Scientist: The target is a DUF4352 domain-containing protein from Lacinutrix, possibly just one domain of it.

Target sequence: MKKLAILLFFITASVMAQKKEKIDRDQLYSYSENLEFTIYKIGRTRMTNRGNVNYVAEKGKRFISMMFQFKNNSSEKQIIDFANIQLVDKDQNLIKIDMVVKALKLTSKLNRYEQSLKGNKKRIFAVEFEIPIDKKEKISALKVKGKIIELVYK

Starting minibinder sequence: DVLFVLSEGGVTAAFTIEDGDYELTIILKEGGKTYTRIVSLKGLTEDQVEELILKVDDVFQSEEIKTNEDKFDEIEKVAEEHAKEANKANAAAQ

Backbone model:
């Protein structure tokens, strides 16, 4: 019996030595009237795999990832378009999401930005931002559907 | 088939589906050796497995659990307890 090589999407949690401040996992953010989300994890890694190519961030820089839990508060299917979510860096540059994984679902389809969520359901989504930033830079904000939201830490 | 992965340092928790059943594979890489444990998640709903993802992430983020070996052990313990309670709840709902 042979197991086929399985497409792996990794959200690698980087060890943040001596870091005491953590994203507030109970803070709710709005994507739309019917879609809200929390941020469970912000990850930093030097290496990422995109298709068959490994990308290595410049020395002193890290790729940023986030683990969201979205909740659909309506009875109808809603669409999350991750093209509407960008990381805001310290210089106010916008960094788009390059990769989206819906937890517990494997998909190989091109252009994974649009993701559905059934009525009254919640789901974990993991994302990775395209361009690395300084490894010591605090992630302070996202731009969500054109609005800047400030991230809350504990 | 691998559905979701949490990893930190030498510890990996991979949520898989095999023959229609959910499964958690826990991997410890330490001292040039690889140790693997598998926890059955058979019978759990998608929502129950997602809840376990969050509990496993809590272990990775814990400040009280310092070593990779202890995280490896704790993830297994948390997963076994969660699966047991989930299956008990599912049986009671019948």
């Amino acid at each position: 019996m042979k197991k086929l090589a399985i497409l792996l999407f990794f959200i690698t949690a980087s060890v943040m030595a001596q870091k005491k401040e953590k994203i507030d996992r109970d803070q709710l953010y709005s994507y739309s009237e019917n879609l809200e989300f929390t941020i469970y994890k912000i990850g930093r890694t030097r290496m990422t795999n995109r298709g068959n190519v490994n990308y290595v961030a410049e020395k002193g820089k890290r790729f940023i990832s986030m683990m969201f839990q979205f909740k659909n508060n309506s009875s109808e299917k809603q669409i999350i378009d991750f093209a509407n979510i960008q990381l805001v860096d310290k210089d106010q540059n916008l960094i788009k999401i390059d990769m989206v994984v819906k937890a517990l679902k494997l998909t190989s389809k091109l252009n994974r930005y649009e993701q559905s969520l059934k009525g009254n359901k919640k789901r974990i989504f993991a994302v990775e931002f395209e361009i690395p930033i300084d490894k010591k830079e605090k992630i302070s904000a996202l731009k969500v559907k054109g609005k800047i939201i400030e991230l809350v830490y504990k | 088939d691998v559905l979701f992965v949490l990893s930190e340092g030498g510890v990996t928790a991979a949520f898989t589906i095999e023959d229609g059943d959910y499964e958690l594979t826990i991997i410890l890489k330490e001292g040039g050796k690889t140790y693997t444990r598998i926890v059955s998640l058979k019978g759990l709903t998608e929502d129950q497995v997602e809840e376990l993802i969050l509990k496993v992430d809590d272990v990775f983020q814990s400040e009280e659990i310092k070593t990779n070996e202890d995280k490896f052990d704790e993830i297994e313990k948390v997963a076994e307890e969660h699966a047991k309670e989930a299956n008990k709840a599912n049986a009671a709902a019948q």

Colleague: All the structures and binding effects here, however plausible, are computed rather than measured.

Scientist: With the starting binder as the reference, what do Leu3Phe, Phe4Tyr and Glu8Asp do?

Colleague: Together they are predicted to be very damaging. On the binder's first strand, Leu3 lies against target Leu104 and Leu106, and Phe4 against target Met67, Ala103, Ile124 and Ala126, while Glu8 hardly makes contact. The mutant has no reliable placement. Extra bulk and a hydroxyl may suit this greasy patch poorly, but no single mutation can be blamed.

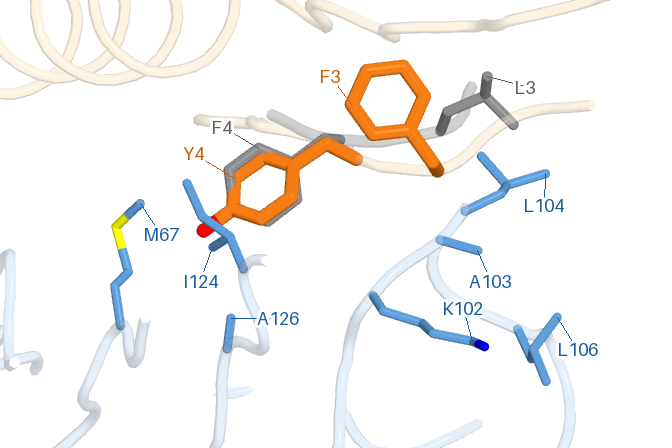
Leu3Phe and Phe4Tyr near target Met67, Leu104, Leu106 and Ile124, with old side chains gray, new ones orange and target residues blue. Here and below, any dashes link polar atoms that lie close in one sampled model; only those that persist from model to model count as bonds in the text.

Scientist: What about Leu6His, on the same strand?

Colleague: Predicted binding is reduced. Leu6 only grazes target Met67, yet with histidine the complex becomes uncertain. That faint contact explains little, though a polar ring might disturb the strand's own packing.

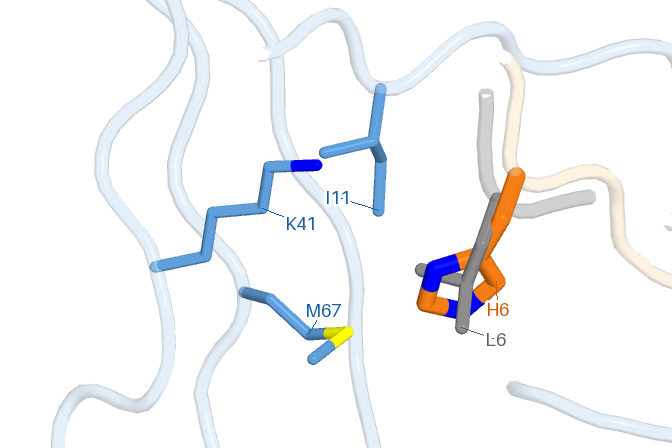
Leu6His beside target Ile11, Lys41 and Met67.

Scientist: And Glu18Trp with Glu50Trp?

Colleague: The calculation strongly disfavors the pair. Glu18, on the second strand, has no lasting target contact. Glu50, on the first helix, forms a salt bridge with target Arg123 and hydrogen bonds to target Gln69 and the Ile124 backbone. No dependable pose emerges for the mutant. Tryptophan cannot reproduce that polar network, so position 50 is the likelier cause.

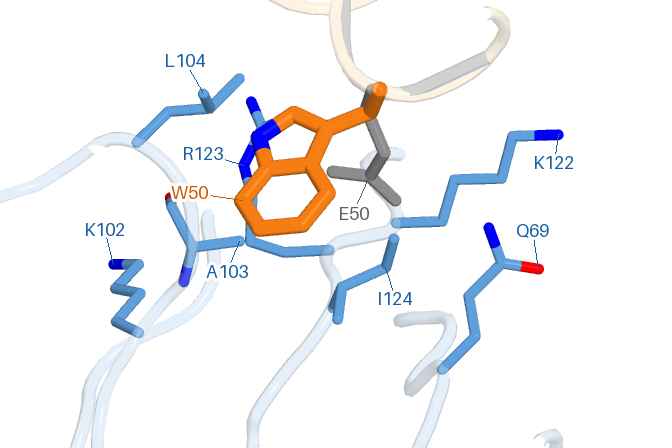
Glu50Trp laid onto the earlier design's pose, near target Gln69, Arg123 and Ile124.

Scientist: How does Asp57Asn fare?

Colleague: It is predicted to be advantageous and becomes the reference. On the first helix, Asp57 forms salt bridges with target Arg25 and Lys41. Asparagine gives those up, keeps the packing on target Met67 and hydrogen bonds to the backbone of target Tyr40. Unlike a carboxylate, its amide can donate a hydrogen bond, and it may be easier to bury beside methionine.

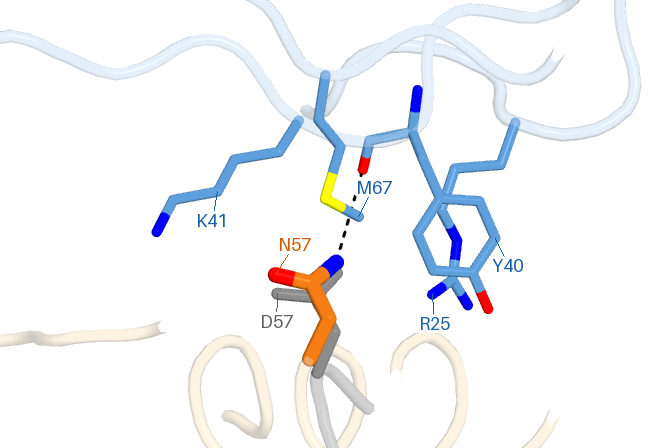
Asp57Asn among target Arg25, Tyr40, Lys41 and Met67.

Scientist: Does Asp70Ala change anything?

Colleague: Predicted binding is essentially unchanged. Neither residue at this spot on the second helix steadily engages the target, so the reference keeps its aspartate.

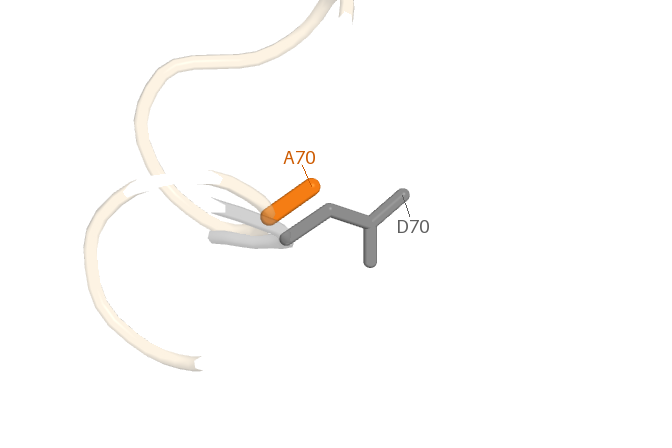
Asp70Ala, with no target residue close enough to draw.

Scientist: What happens with Phe15Val, Glu46Phe and Asn57Ala?

Colleague: Predicted binding is sharply reduced. Phe15, on the second strand, just brushes target Leu104. Glu46, on the first helix, packs against that leucine and pairs with target Lys105 and Arg123. Phenylalanine cannot make those salt bridges, and alanine lacks the amide of Asn57. Any of these changes could contribute, and the mutant cannot be placed with confidence.

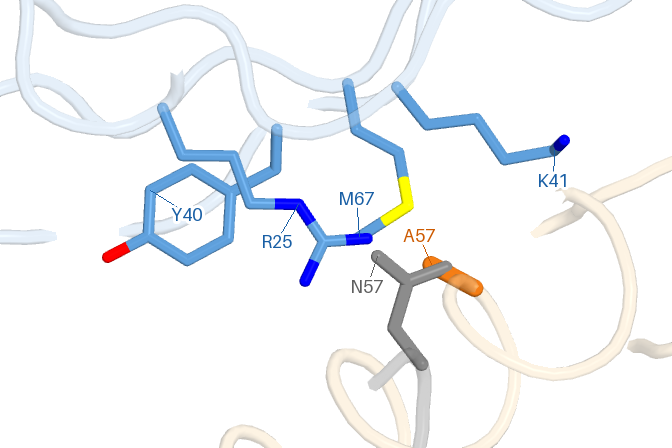
Asn57Ala near target Arg25, Tyr40, Lys41 and Met67.

Scientist: And Asp58Ala together with Glu80Lys?

Colleague: The calculation favors them, and both enter the reference. On the first helix, Asp58 has a salt bridge to target Arg25, which alanine scarcely reaches. Position 80, on the second helix, has no steady target contact either way. The contacts don't explain the gain. Alanine's liking for helices might help, but the two effects cannot be separated.

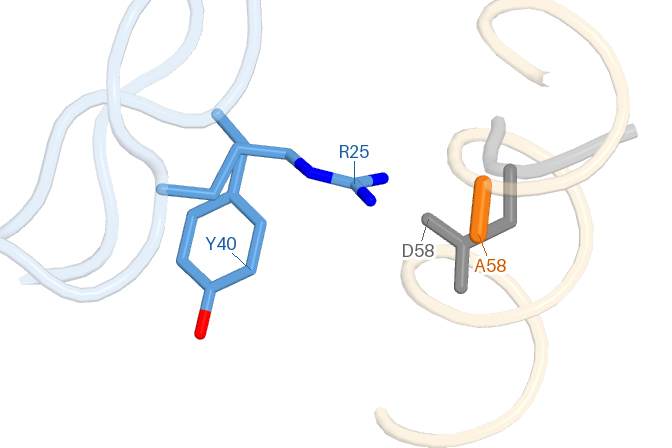
Asp58Ala beside target Arg25 and Tyr40.

Scientist: What do Leu3His and Asp47Glu give?

Colleague: A large predicted loss of binding. His3 still rests on target Leu104 and Leu106, but the pose shifts and the backbone hydrogen bond that Leu3 makes with Leu104 in the reference disappears. On the first helix, Asp47 pairs with target Lys121 and Arg123, whereas Glu47 holds neither. Keeping the charge does not guarantee keeping a salt bridge, although either mutation could drive the shift.

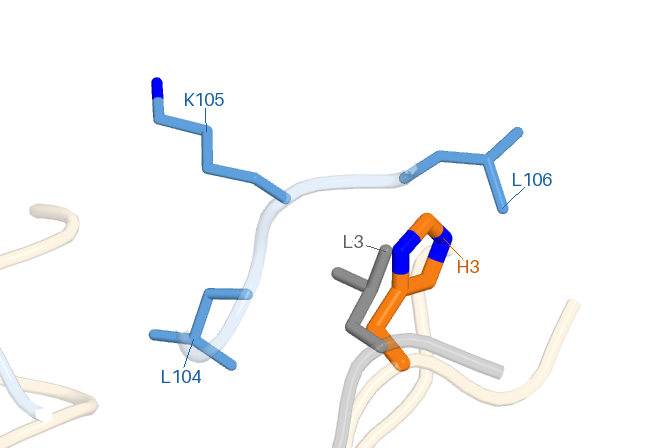
Leu3His against target Leu104, Lys105 and Leu106.

Scientist: How about Glu63Asn?

Colleague: It is predicted to be tolerated, without a gain, so the reference stands. This binder loop residue goes from skimming target Lys20 and Lys22 to skimming Lys19 and Lys22. Such loose contacts seem to depend little on its charge.

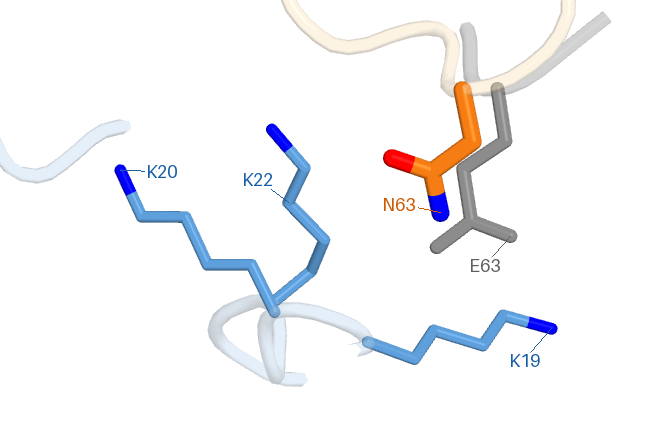
Glu63Asn near target Lys19, Lys20 and Lys22.

Scientist: What comes of Val5Ala, Val49Thr and Glu63Asp?

Colleague: Predicted binding is improved, making this the reference. Position 5, on the first strand, has no steady target contact before or after. On the first helix, Thr49 packs on target Leu104 as the similarly shaped valine does, and Asp63 lightly touches target Lys19 and Lys22. Binder Glu50 gains packing on Leu104, while Leu3 loses its backbone hydrogen bond there. A subtle reseating may help, but no one mutation earns the credit.

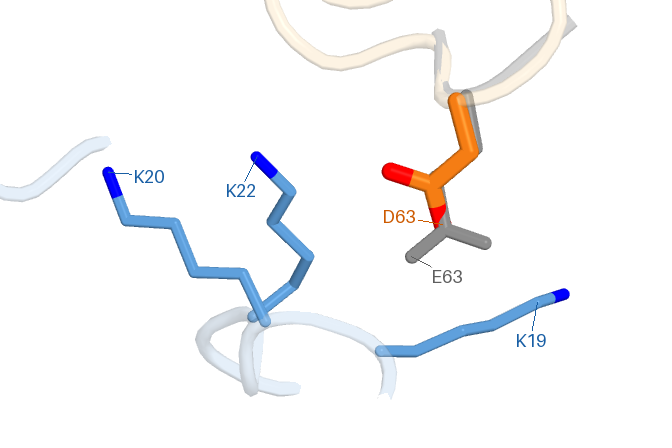
Glu63Asp near target Lys19, Lys20 and Lys22.

Scientist: And Leu3Tyr, Phe15Tyr and Leu54Ile?

Colleague: This design is heavily disfavored by the calculation. Leu3 and, faintly, Phe15 meet target Leu104, while Leu54 on the first helix lies against target Tyr40 and Ile124. The mutant has no trustworthy pose. Hydroxyls near a hydrophobic patch could be costly, as could isoleucine's different branching in a helix.

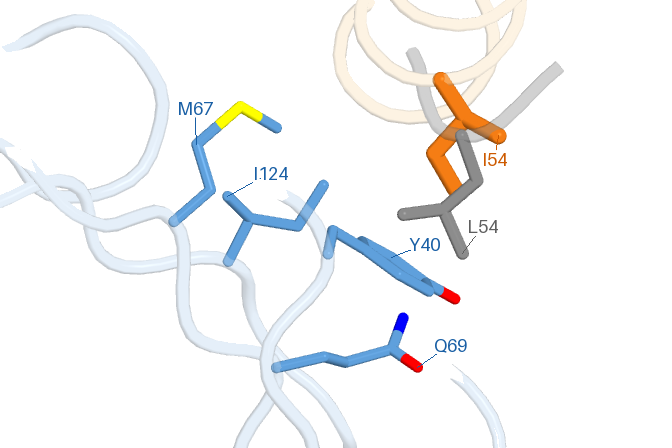
Leu54Ile among target Tyr40, Met67, Gln69 and Ile124.

Scientist: What does Tyr22Met do alone?

Colleague: It is predicted to be severely damaging. Tyr22, on the binder's third strand, packs against target Leu104, but methionine makes only glancing contact. Binder Glu46 also loses its packing on that leucine, and Phe15 moving into contact does not compensate. The rigid ring probably helps shape the pocket around Leu104.

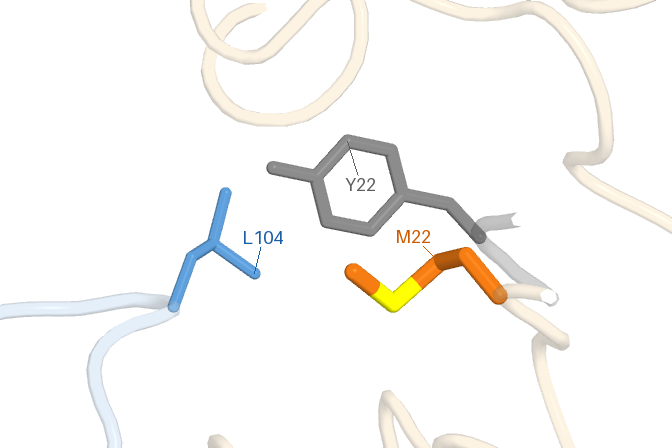
Tyr22Met beside target Leu104.

Scientist: What about Leu3Val with Gln61Tyr?

Colleague: Predicted binding falls steeply. Leu3 covers target Leu104 and Leu106, and Gln61, on the first helix, sits loosely by target Lys22, Arg25, Tyr40 and Lys41. The mutant's position is unresolved. Valine may be too short, or tyrosine too bulky.

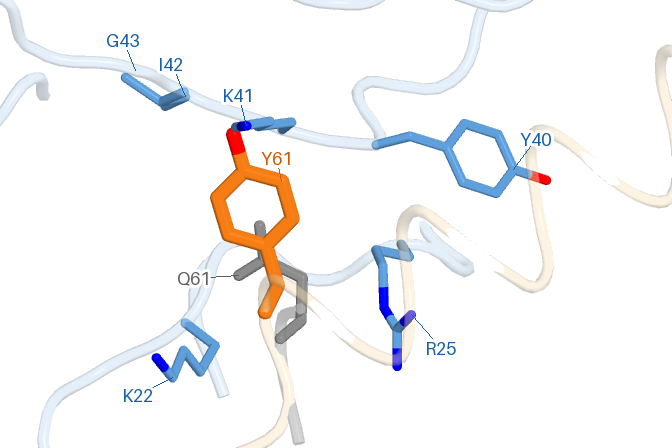
Gln61Tyr laid onto the earlier design's pose, near target Lys22, Arg25, Tyr40 and Lys41.

Scientist: How do Asp1Glu, Phe15Trp and Ala58Asp turn out?

Colleague: They are tolerated in the prediction, with no clear change, and the reference stays. Glu1 comes just within reach of target Leu106, Trp15 packs more fully on target Leu104, and Asp58 restores the salt bridge to target Arg25. Binder Glu50, however, loses its packing on Leu104. Added contacts need not bring a net gain.

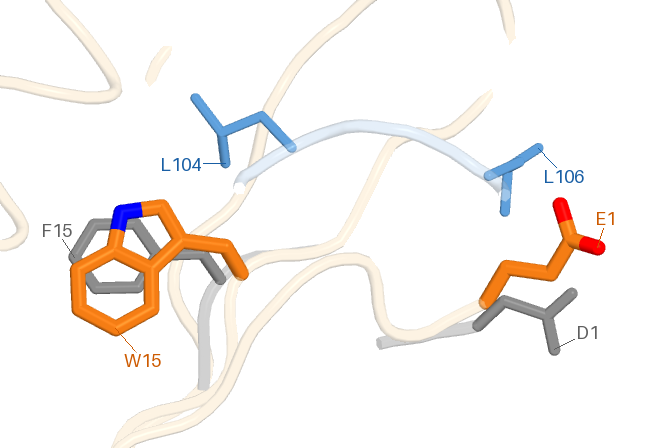
Phe15Trp and Asp1Glu near target Leu104 and Leu106.

Scientist: And Asp1His with Phe60Leu?

Colleague: The pair is favored by the calculation and joins the reference. Neither the N-terminal position nor position 60, on the first helix, steadily contacts the target before or after, so the contacts offer no explanation.

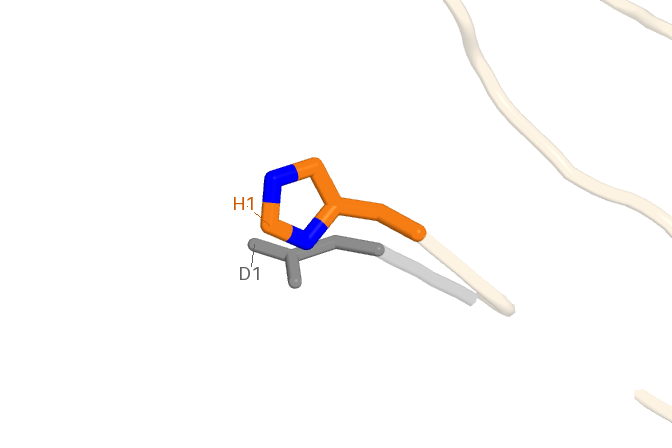
Asp1His, with no target residue close enough to draw.

Scientist: Which design is best overall?

Colleague: That latest one, carrying Asp1His, Val5Ala, Val49Thr, Asp57Asn, Asp58Ala, Phe60Leu, Glu63Asp and Glu80Lys. Its predicted binding is greatly improved over the start, and its interface is confidently modelled.

Final sequence: HVLFALSEGGVTAAFTIEDGDYELTIILKEGGKTYTRIVSLKGLTEDQTEELILKVNAVLQSDEIKTNEDKFDEIEKVAKEHAKEANKANAAAQ

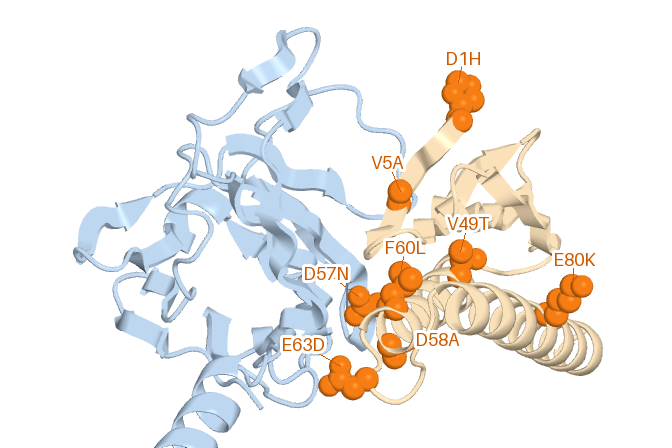
The whole final complex, with the target pale blue, the binder pale orange and side chains that differ from the start as orange spheres.

Scientist: So what does this target want from a binder?

Colleague: The predictions favor a snug pocket for target Leu104, lined by binder Leu3, the Tyr22 ring, Thr49 and Ile53. Hydrophobic Phe4, Ile53 and Leu54 cover the neighboring target surface around Met67, Ile124 and Tyr40. Acidic Glu46, Asp47 and Glu50 face the basic patch of target Lys105, Lys121 and Arg123, and in the final model Asp63 pairs with target Lys22. At binder position 57, a neutral amide reaching the target's Tyr40 backbone is preferred to an acid, while the salt bridge from position 58 appears dispensable.

The predictions argue against methionine at binder position 22 and histidine at 6. They also caution against replacing Leu3 or putting aromatics at 46 and 50, though those changes only ever appear alongside others.